Student: The target is the ClpP-related head maturation protease from Enterobacteriaceae: MMINPRASLAGVDAANGQCWYEIRALAAGRVEIFLYDVIGGWGITAQQFVTDCKEAGVFEASAVALHIHSPGGDVMQGFAIYNTLSRLKAKVDIWVDGVAASMASMIVCLPGATVHMPENAWLMVHKPWGGIAGDSDDMRDYADWLDRNEALMLSAYMNKTGLGQEELEAMLKAETWLNGAEAVEKGI

The starting minibinder is: DEAEKLLRKAEKMLKKNKDISKDARKAAKKFIKVSRKIVDDDDDDNDKKKKLFKKAYKYYRKAAKLGKDLPKELRQVLMMAFLGLP

Backbone model:
Amino acid sequence: MMINPRASLAGVDAANGQCWYEIRALAAGRVEIFLYDVIGGWGITAQQFVTDCKEAGVFEASAVALHIHSPGGDVMQGFAIYNTLSRLKAKVDIWVDGVAASMASMIVCLPGATVHMPENAWLMVHKPWGGIAGDSDDMRDYADWLDRNEALMLSAYMNKTGLGQEELEAMLKAETWLNGAEAVEKGI
Amino acid sequence: DEAEKLLRKAEKMLKKNKDISKDARKAAKKFIKVSRKIVDDDDDDNDKKKKLFKKAYKYYRKAAKLGKDLPKELRQVLMMAFLGLP
């Protein structure tokens, strides 16, 4: 038996800013997921996330509590996690425990999920960014790629908030930080 | 305070590692400086807190972007310090 629901709650370490990524199967077909790390790269990869979901029975769960405290990370890994979560049959509750920045904020906008934003929690939206080495054509192609990913992120934000595209584009450009009250006012 | 502990750890790691590029070191140092202001500040001015937190994230992101020049453990410590800010 690989599941210990009490070990990660002793995770006062996560409240103290330590990395924490865990999926707990609980009684009555409930699952808790803790995303307290970078998305992608040296943090939570989509491959690891899907594998762990299978092992913990997430796809068969009746209810999922998703806890987020993340600076964001890789756009493509974030989309893969978002798409995996969007296929769940379970009712999803999302708790922004501290910070959901960048790709983590996009995951907060999961369709059909109920979002719990404490007044002292933070959501941040910004334009996807990156860097490449290459000639001017490579840079233009990469800029187009970034714009297409931004459009996909905008679609998720629009669907969740009901805000118009022009307003959300301005928010992303400004690197907008919303506390819990501000996020609720915006429809989250 | 765990965030202060992690900031001290990050600072020590910067001193020990001589292979870190000038730009990565500068970004990490600025992150630590701003984060200490957040940790040490008892002021409940929301506008000031938001401004400092935004600045801390900016320098964290800059250091992470230059992360190929930072040891993996140092990058993790910086991320944990950011997530632990009050």
């Amino acid at each position: 038996m690989m599941i210990n629901p009490r070990a990660s709650l002793a995770g006062v370490d996560a409240a103290n800013g330590q990395c924490w990524y865990e999926i707990r199967a609980l009684a009555a077909g409930r699952v808790e997921i803790f995303l307290y790390d970078v998305i992608g790269g040296w943090g939570i990869t989509a491959q690891q996330f899907v594998t762990d979901c299978k092992e913990a029975g997430v796809f068969e769960a009746s209810a999922v509590a998703l806890h987020i405290h993340s600076p964001g990370g890789d756009v493509m890994q974030g989309f893969a996690i978002y798409n995996t979560l969007s296929r769940l049959k379970a009712k999803v509750d999302i708790w922004v425990d501290g910070v959901a920045a960048s790709m983590a904020s996009m995951i907060v906008c999961l369709p059909g999920a109920t979002v719990h934003m404490p007044e002292n929690a933070w959501l941040m939206v910004h334009k996807p960014w990156g860097g490449i080495a290459g000639d001017s054509d490579d840079m233009r192609d990469y800029a187009d790629w970034l714009d297409r990913n931004e459009a996909l992120m905008l679609s998720a934000y629009m669907n969740k908030t009901g805000l118009g595209q022009e307003e959300l584009e301005a928010m992303l450009k400004a690197e907008t930080w919303l506390n819990g009250a501000e996020a609720v006012e915006k429809g989250i | 305070d765990e965030a202060e502990k992690l900031l001290r750890k990050a600072e020590k790691m910067l001193k020990k590692n001589k292979d870190i590029s000038k730009d990565a070191r500068k970004a990490a140092k600025k992150f630590i400086k701003v984060s200490r202001k957040i940790v040490d500040d008892d002021d409940d001015d929301n506008d000031k807190k938001k401004k400092l937190f935004k600045k801390a994230y900016k320098y964290y992101r800059k250091a992470a972007k230059l992360g190929k020049d930072l040891p993996k453990e140092l990058r993790q410590v910086l991320m944990m310090a950011f997530l632990g800010l009050p």

Tutor: All structures and outcomes here are computed, and none is confirmed by experiment.

Student: What do F53→I in binder helix 3 and M79→V and L83→Y in helix 4 do?

Tutor: The starting design has no reliable placement, so its contacts are unknown. This mutant is computed to be unfavorable. It has no reliable placement either, leaving the cause unclear. The start remains the baseline.

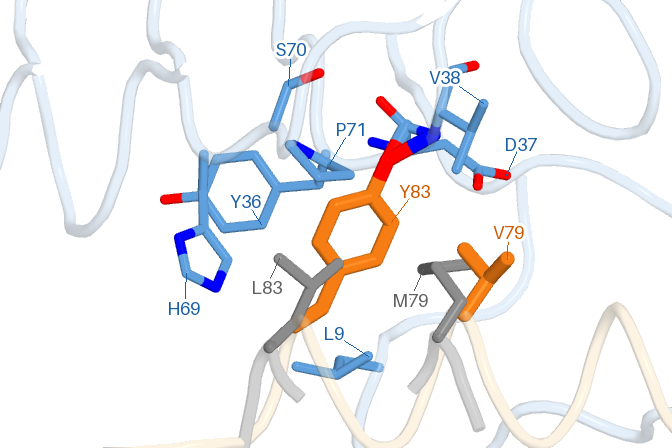
L83→Y and M79→V near target D37, H69 and P71, with old side chains gray, new ones orange and target residues blue. Throughout, dashed lines are the polar contacts of just the one model drawn; a bond that most other predictions lack is treated as absent in the text.

Student: What about E73→Q, Q76→R and M80→Q in helix 4?

Tutor: Predicted affinity increases, and this becomes the baseline. The binder now has a defined position, with R76 against target W42 and Q80 against target C19, while Q73 makes no lasting contact. No single mutation can be credited.

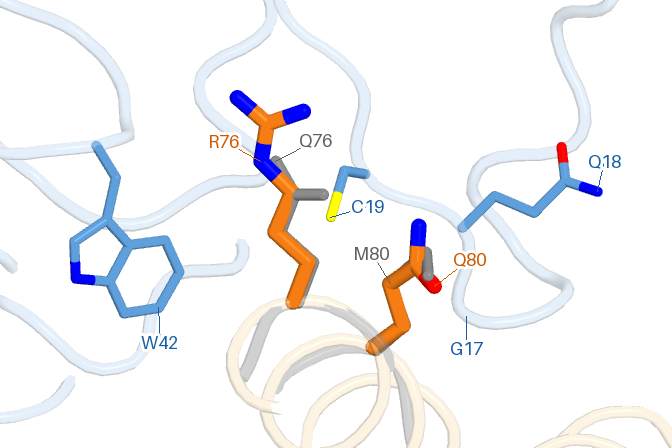
Q76→R and M80→Q near target C19 and W42.

Student: And D69→E, in a binder loop clear of the target?

Tutor: Predicted affinity is about the same. The longer acid also finds no partner, and D69 stays.

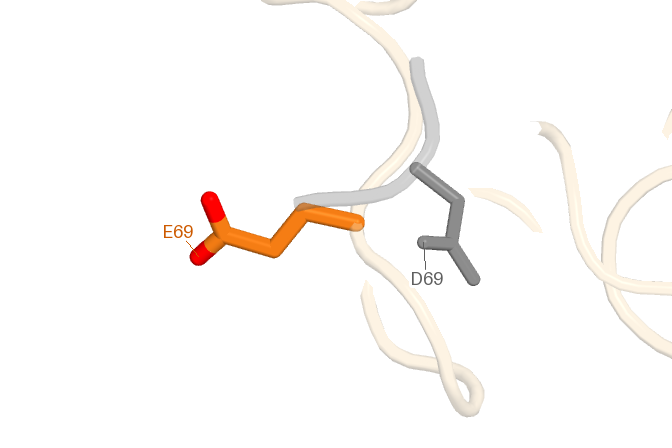
D69→E, with no target residue nearby.

Student: In helix 4, L83 lies against target H69, S70 and P71, and its backbone hydrogen-bonds to H69. What does L83→K do?

Tutor: It is expected to reduce affinity sharply, and the binder's placement becomes uncertain. This site probably tolerates a charge poorly in place of leucine.

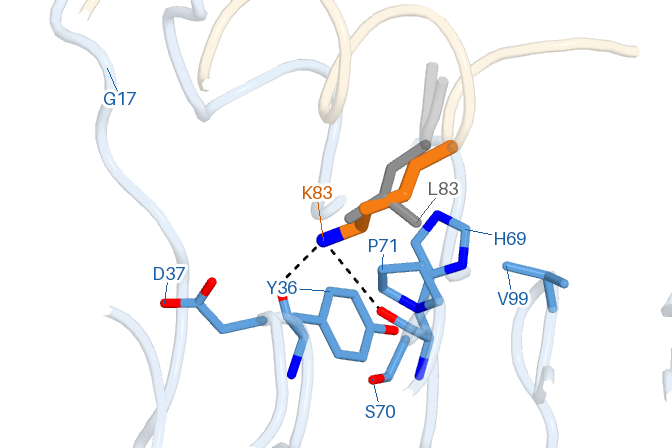
L83→K near target H69, S70 and P71.

Student: E2 in helix 1 just grazes target N16. How does E2→D fare?

Tutor: It is computed to be neutral and is not kept. D2 has no stable contact, and a new one between binder Q80 and target Q18 brings no evident benefit.

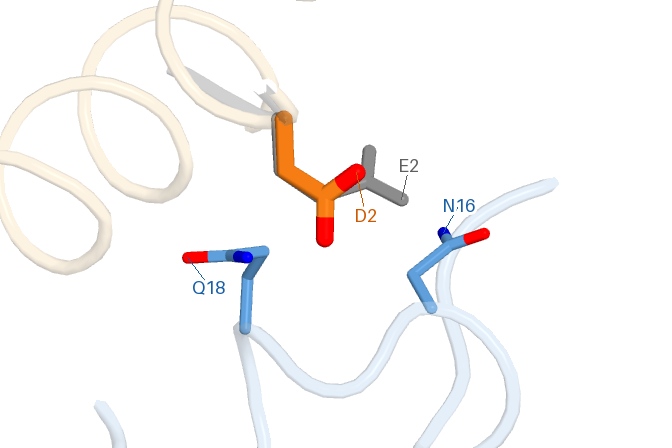
E2→D near target N16 and Q18.

Student: R61 in helix 3 hydrogen-bonds to target H126, touches W129 and forms a salt bridge with E175. What follows from R61→E?

Tutor: The reversal is expected to enhance affinity and joins the baseline. E61 hydrogen-bonds to target W129, binder K65 bonds to that tryptophan's backbone, and binder K72 reaches target W42. These gains may outweigh the lost salt bridge.

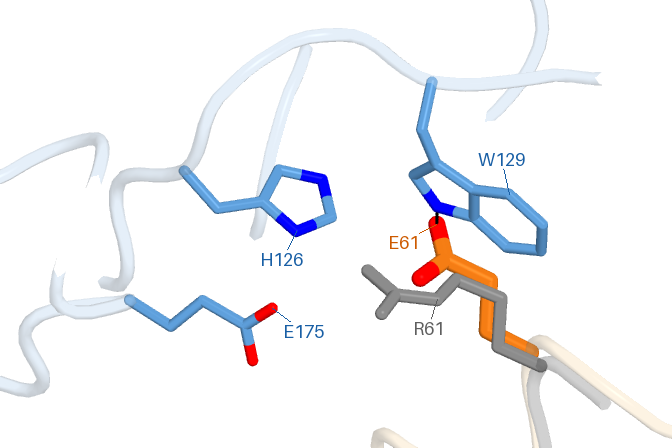
R61→E near target H126, W129 and E175.

Student: Binder R76 now pairs with target D37, rests on W42 and hydrogen-bonds to its backbone. What about R76→A?

Tutor: Predicted affinity decreases, so R76 stays. A76 touches target G17, and binder K9 and Q80 gain hydrogen bonds, but these apparently cannot replace arginine's charge and reach.

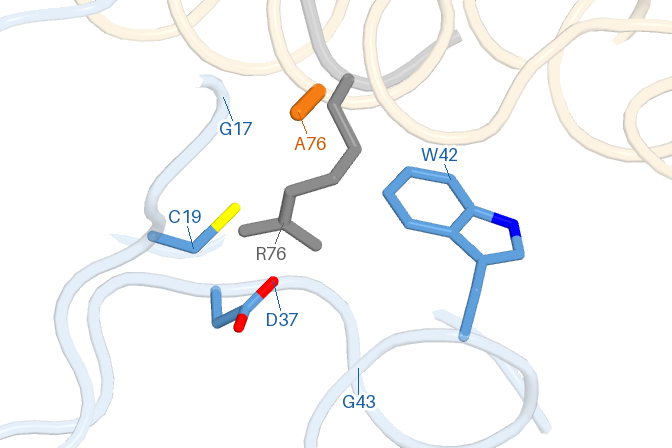
R76→A near target G17, D37 and W42.

Student: The next mutant combines K54→A, K65→L and L83→F. K54 in helix 3 bonds to the backbone of target A174 and touches E175 and W177. Binder K65 meets target W129, and L83 meets target H69 through P71.

Tutor: Together they are computed to be strongly unfavorable, with no dependable docking. Lost lysine hydrogen bonds or crowding by phenylalanine could each contribute.

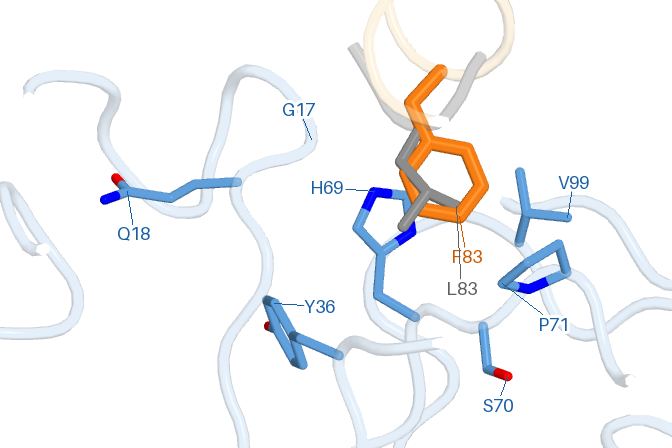
L83→F near target H69, S70 and P71.

Student: Binder E61 and K65 both engage target W129, and Q80 touches target C19. What do E61→W, K65→P and Q80→M do?

Tutor: They are expected to reduce affinity. W61 spreads across target V38, P71, G72, G73 and W129, P65 brushes target W42, and M80 meets target D13. Both hydrogen bonds to W129 disappear, and proline may disturb helix 3, though the causes cannot be separated.

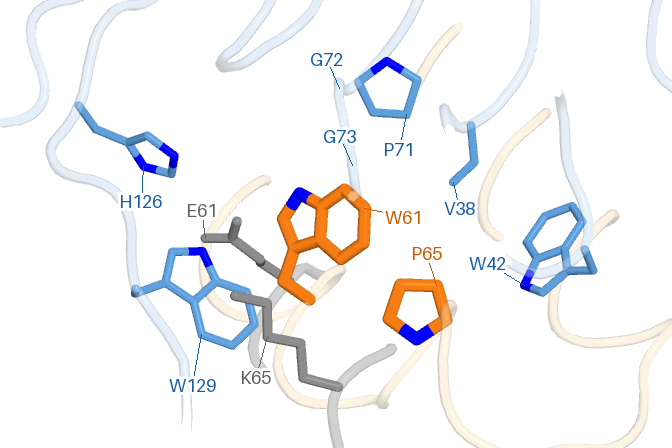
E61→W and K65→P near target W42, P71 and W129.

Student: What about R76→F, at the arginine that engages target D37 and W42?

Tutor: This is computed to be unfavorable. F76 contacts target A10 and C19 instead. As with alanine, the salt bridge and hydrogen bond are gone, suggesting that bulk cannot substitute for them.

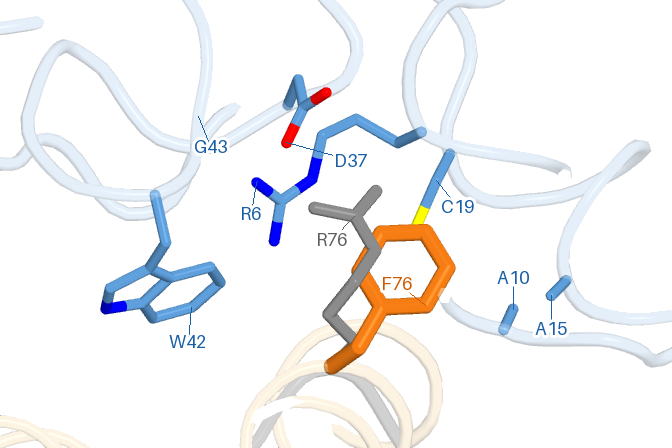
R76→F near target A10, C19, D37 and W42.

Student: And L83→A, shortening the side chain beside target H69, S70 and P71?

Tutor: Predicted affinity decreases steeply, and the binder cannot be placed reliably. Alanine probably leaves space unfilled. With lysine, and less directly the aromatic mutants, this suggests a need for leucine's size and nonpolar shape.

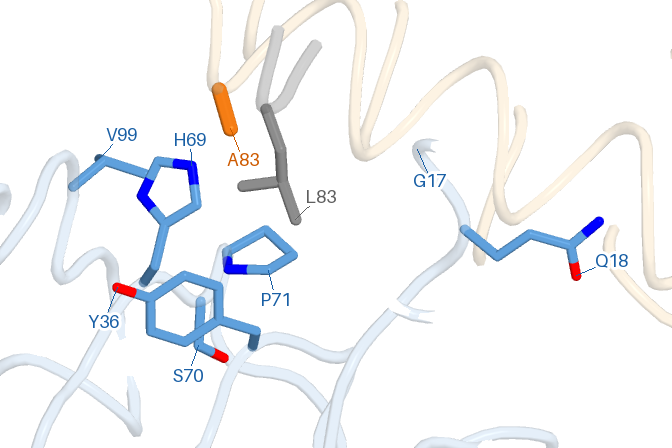
L83→A near target H69, S70 and P71.

Student: In helix 3, K50 lies along target W122 and W177, bonds to W177's backbone and pairs with E182. Binder F53 skims those tryptophans, and E61 bonds to target W129. What about K50→G, F53→E and E61→S?

Tutor: The combination is expected to reduce affinity greatly, leaving no trustworthy placement. Glycine may loosen the helix and forfeits the salt bridge, while glutamate may suit the aromatic surface poorly, but no mutation is isolated.

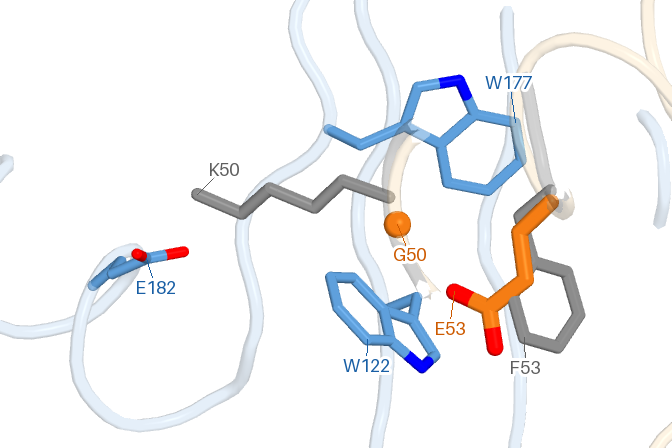
K50→G and F53→E, overlaid near target W122, W177 and E182.

Student: Next are E2→D, K54→H and E61→I. Binder E2 is now free, K54 meets target A174, E175 and W177, and E61 meets target W129.

Tutor: There is a large decrease in predicted affinity. H54 hydrogen-bonds to target E175 and W177 but loses A174. I61 still touches target W129, but neither it nor binder K65 bonds there. Since E2→D alone is neutral on an earlier baseline, the helix 3 mutations are the likelier cause.

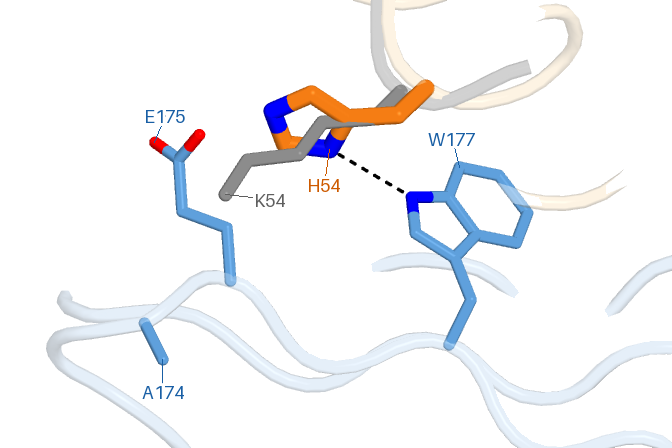
K54→H near target A174, E175 and W177.

Student: Does G67→A matter, at a binder loop position with no stable contact?

Tutor: Predicted affinity hardly moves, so G67 stays. A67 finds no partner, and binder K65 loses target W129, suggesting that this lysine's contact is dispensable.

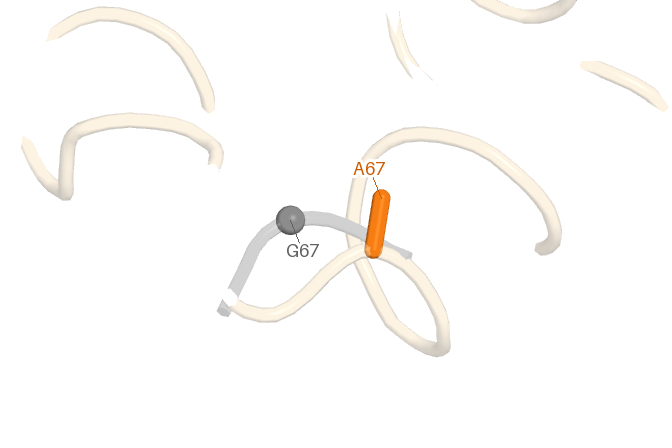
G67→A, with no target residue nearby.

Student: And E2→Q, at that unengaged position in helix 1?

Tutor: It is computed to be neutral and is set aside. Q2 remains unengaged, although binder A64 now touches target W42.

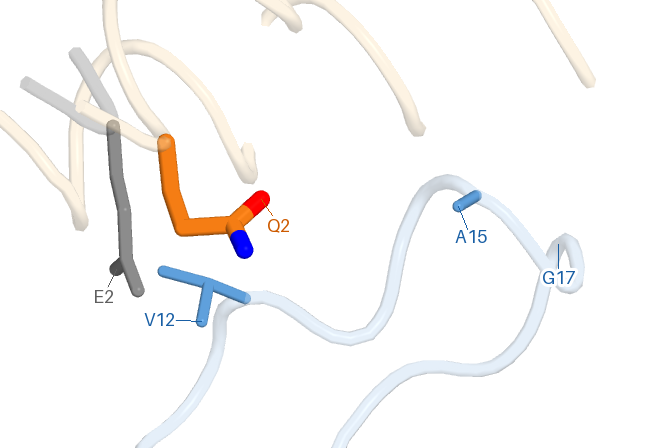
E2→Q near target V12, A15 and G17.

Student: P86, at the binder's C-terminus, has no lasting contact. What does P86→F do?

Tutor: It is expected to enhance affinity greatly and enters the baseline. F86 nestles against target G98, V99, W122 and W177, while binder F53 and Y57 gain contacts with target W177 and H126, respectively. The ring likely covers a hydrophobic patch that proline leaves exposed.

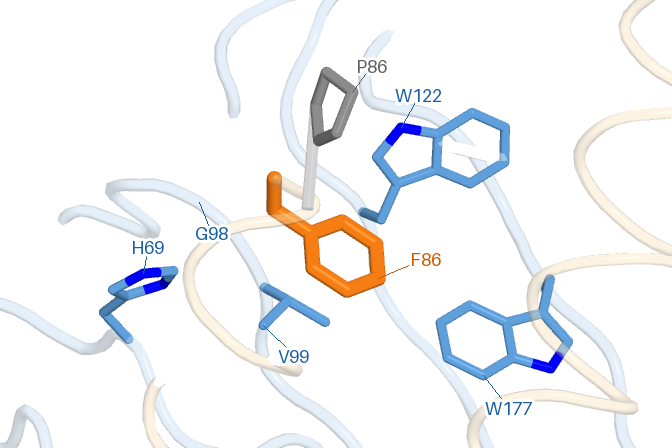
P86→F, overlaid near target G98, V99, W122 and W177.

Student: N46 in helix 3 lightly touches target W122, N179 and E182. What about N46→D?

Tutor: Predicted affinity is essentially unchanged, and N46 stays. D46 hydrogen-bonds to target N179, a gain perhaps offset by the like charge of target E182.

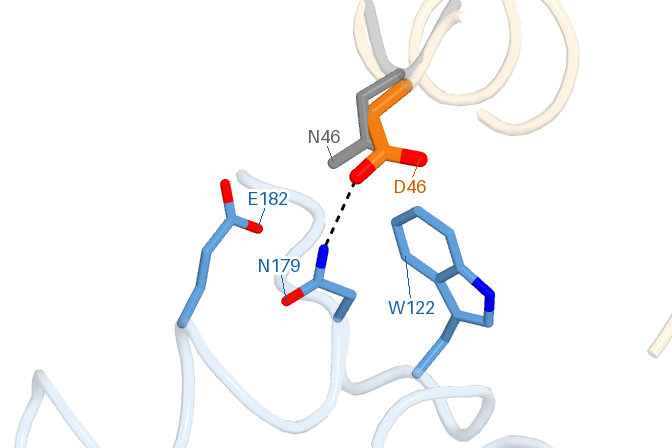
N46→D near target W122, N179 and E182.

Student: Which design is best overall?

Tutor: The one carrying R61→E, E73→Q, Q76→R, M80→Q and P86→F, with a confidently modelled interface and far higher predicted affinity than the start: DEAEKLLRKAEKMLKKNKDISKDARKAAKKFIKVSRKIVDDDDDDNDKKKKLFKKAYKYYEKAAKLGKDLPKQLRRVLMQAFLGLF

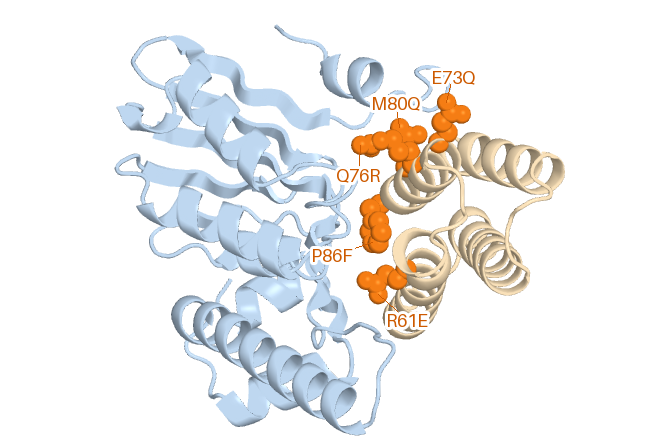
The final complex, with the target pale blue, the binder pale orange and side chains that differ from the start as orange spheres.

Student: What does this target want from a binder?

Tutor: The predictions favor an interface carried by helices 3 and 4 and the C-terminus. They favor leucine at 83 against target H69 through P71, phenylalanine at 86 against target V99, W122 and W177, arginine at 76 for target D37 and W42, and glutamate at 61 for target W129. Lysines at 50 and 54 also appear useful, though that evidence comes from combined mutations. Binder Y57 and M79 make broad contacts around target P71, but neither is tested alone.

The predictions argue against lysine or alanine at 83, probably against aromatics there too, and against nonpolar replacements at 76. Modest changes at 2, 46, 67 and 69 make little computed difference, even when they add a hydrogen bond.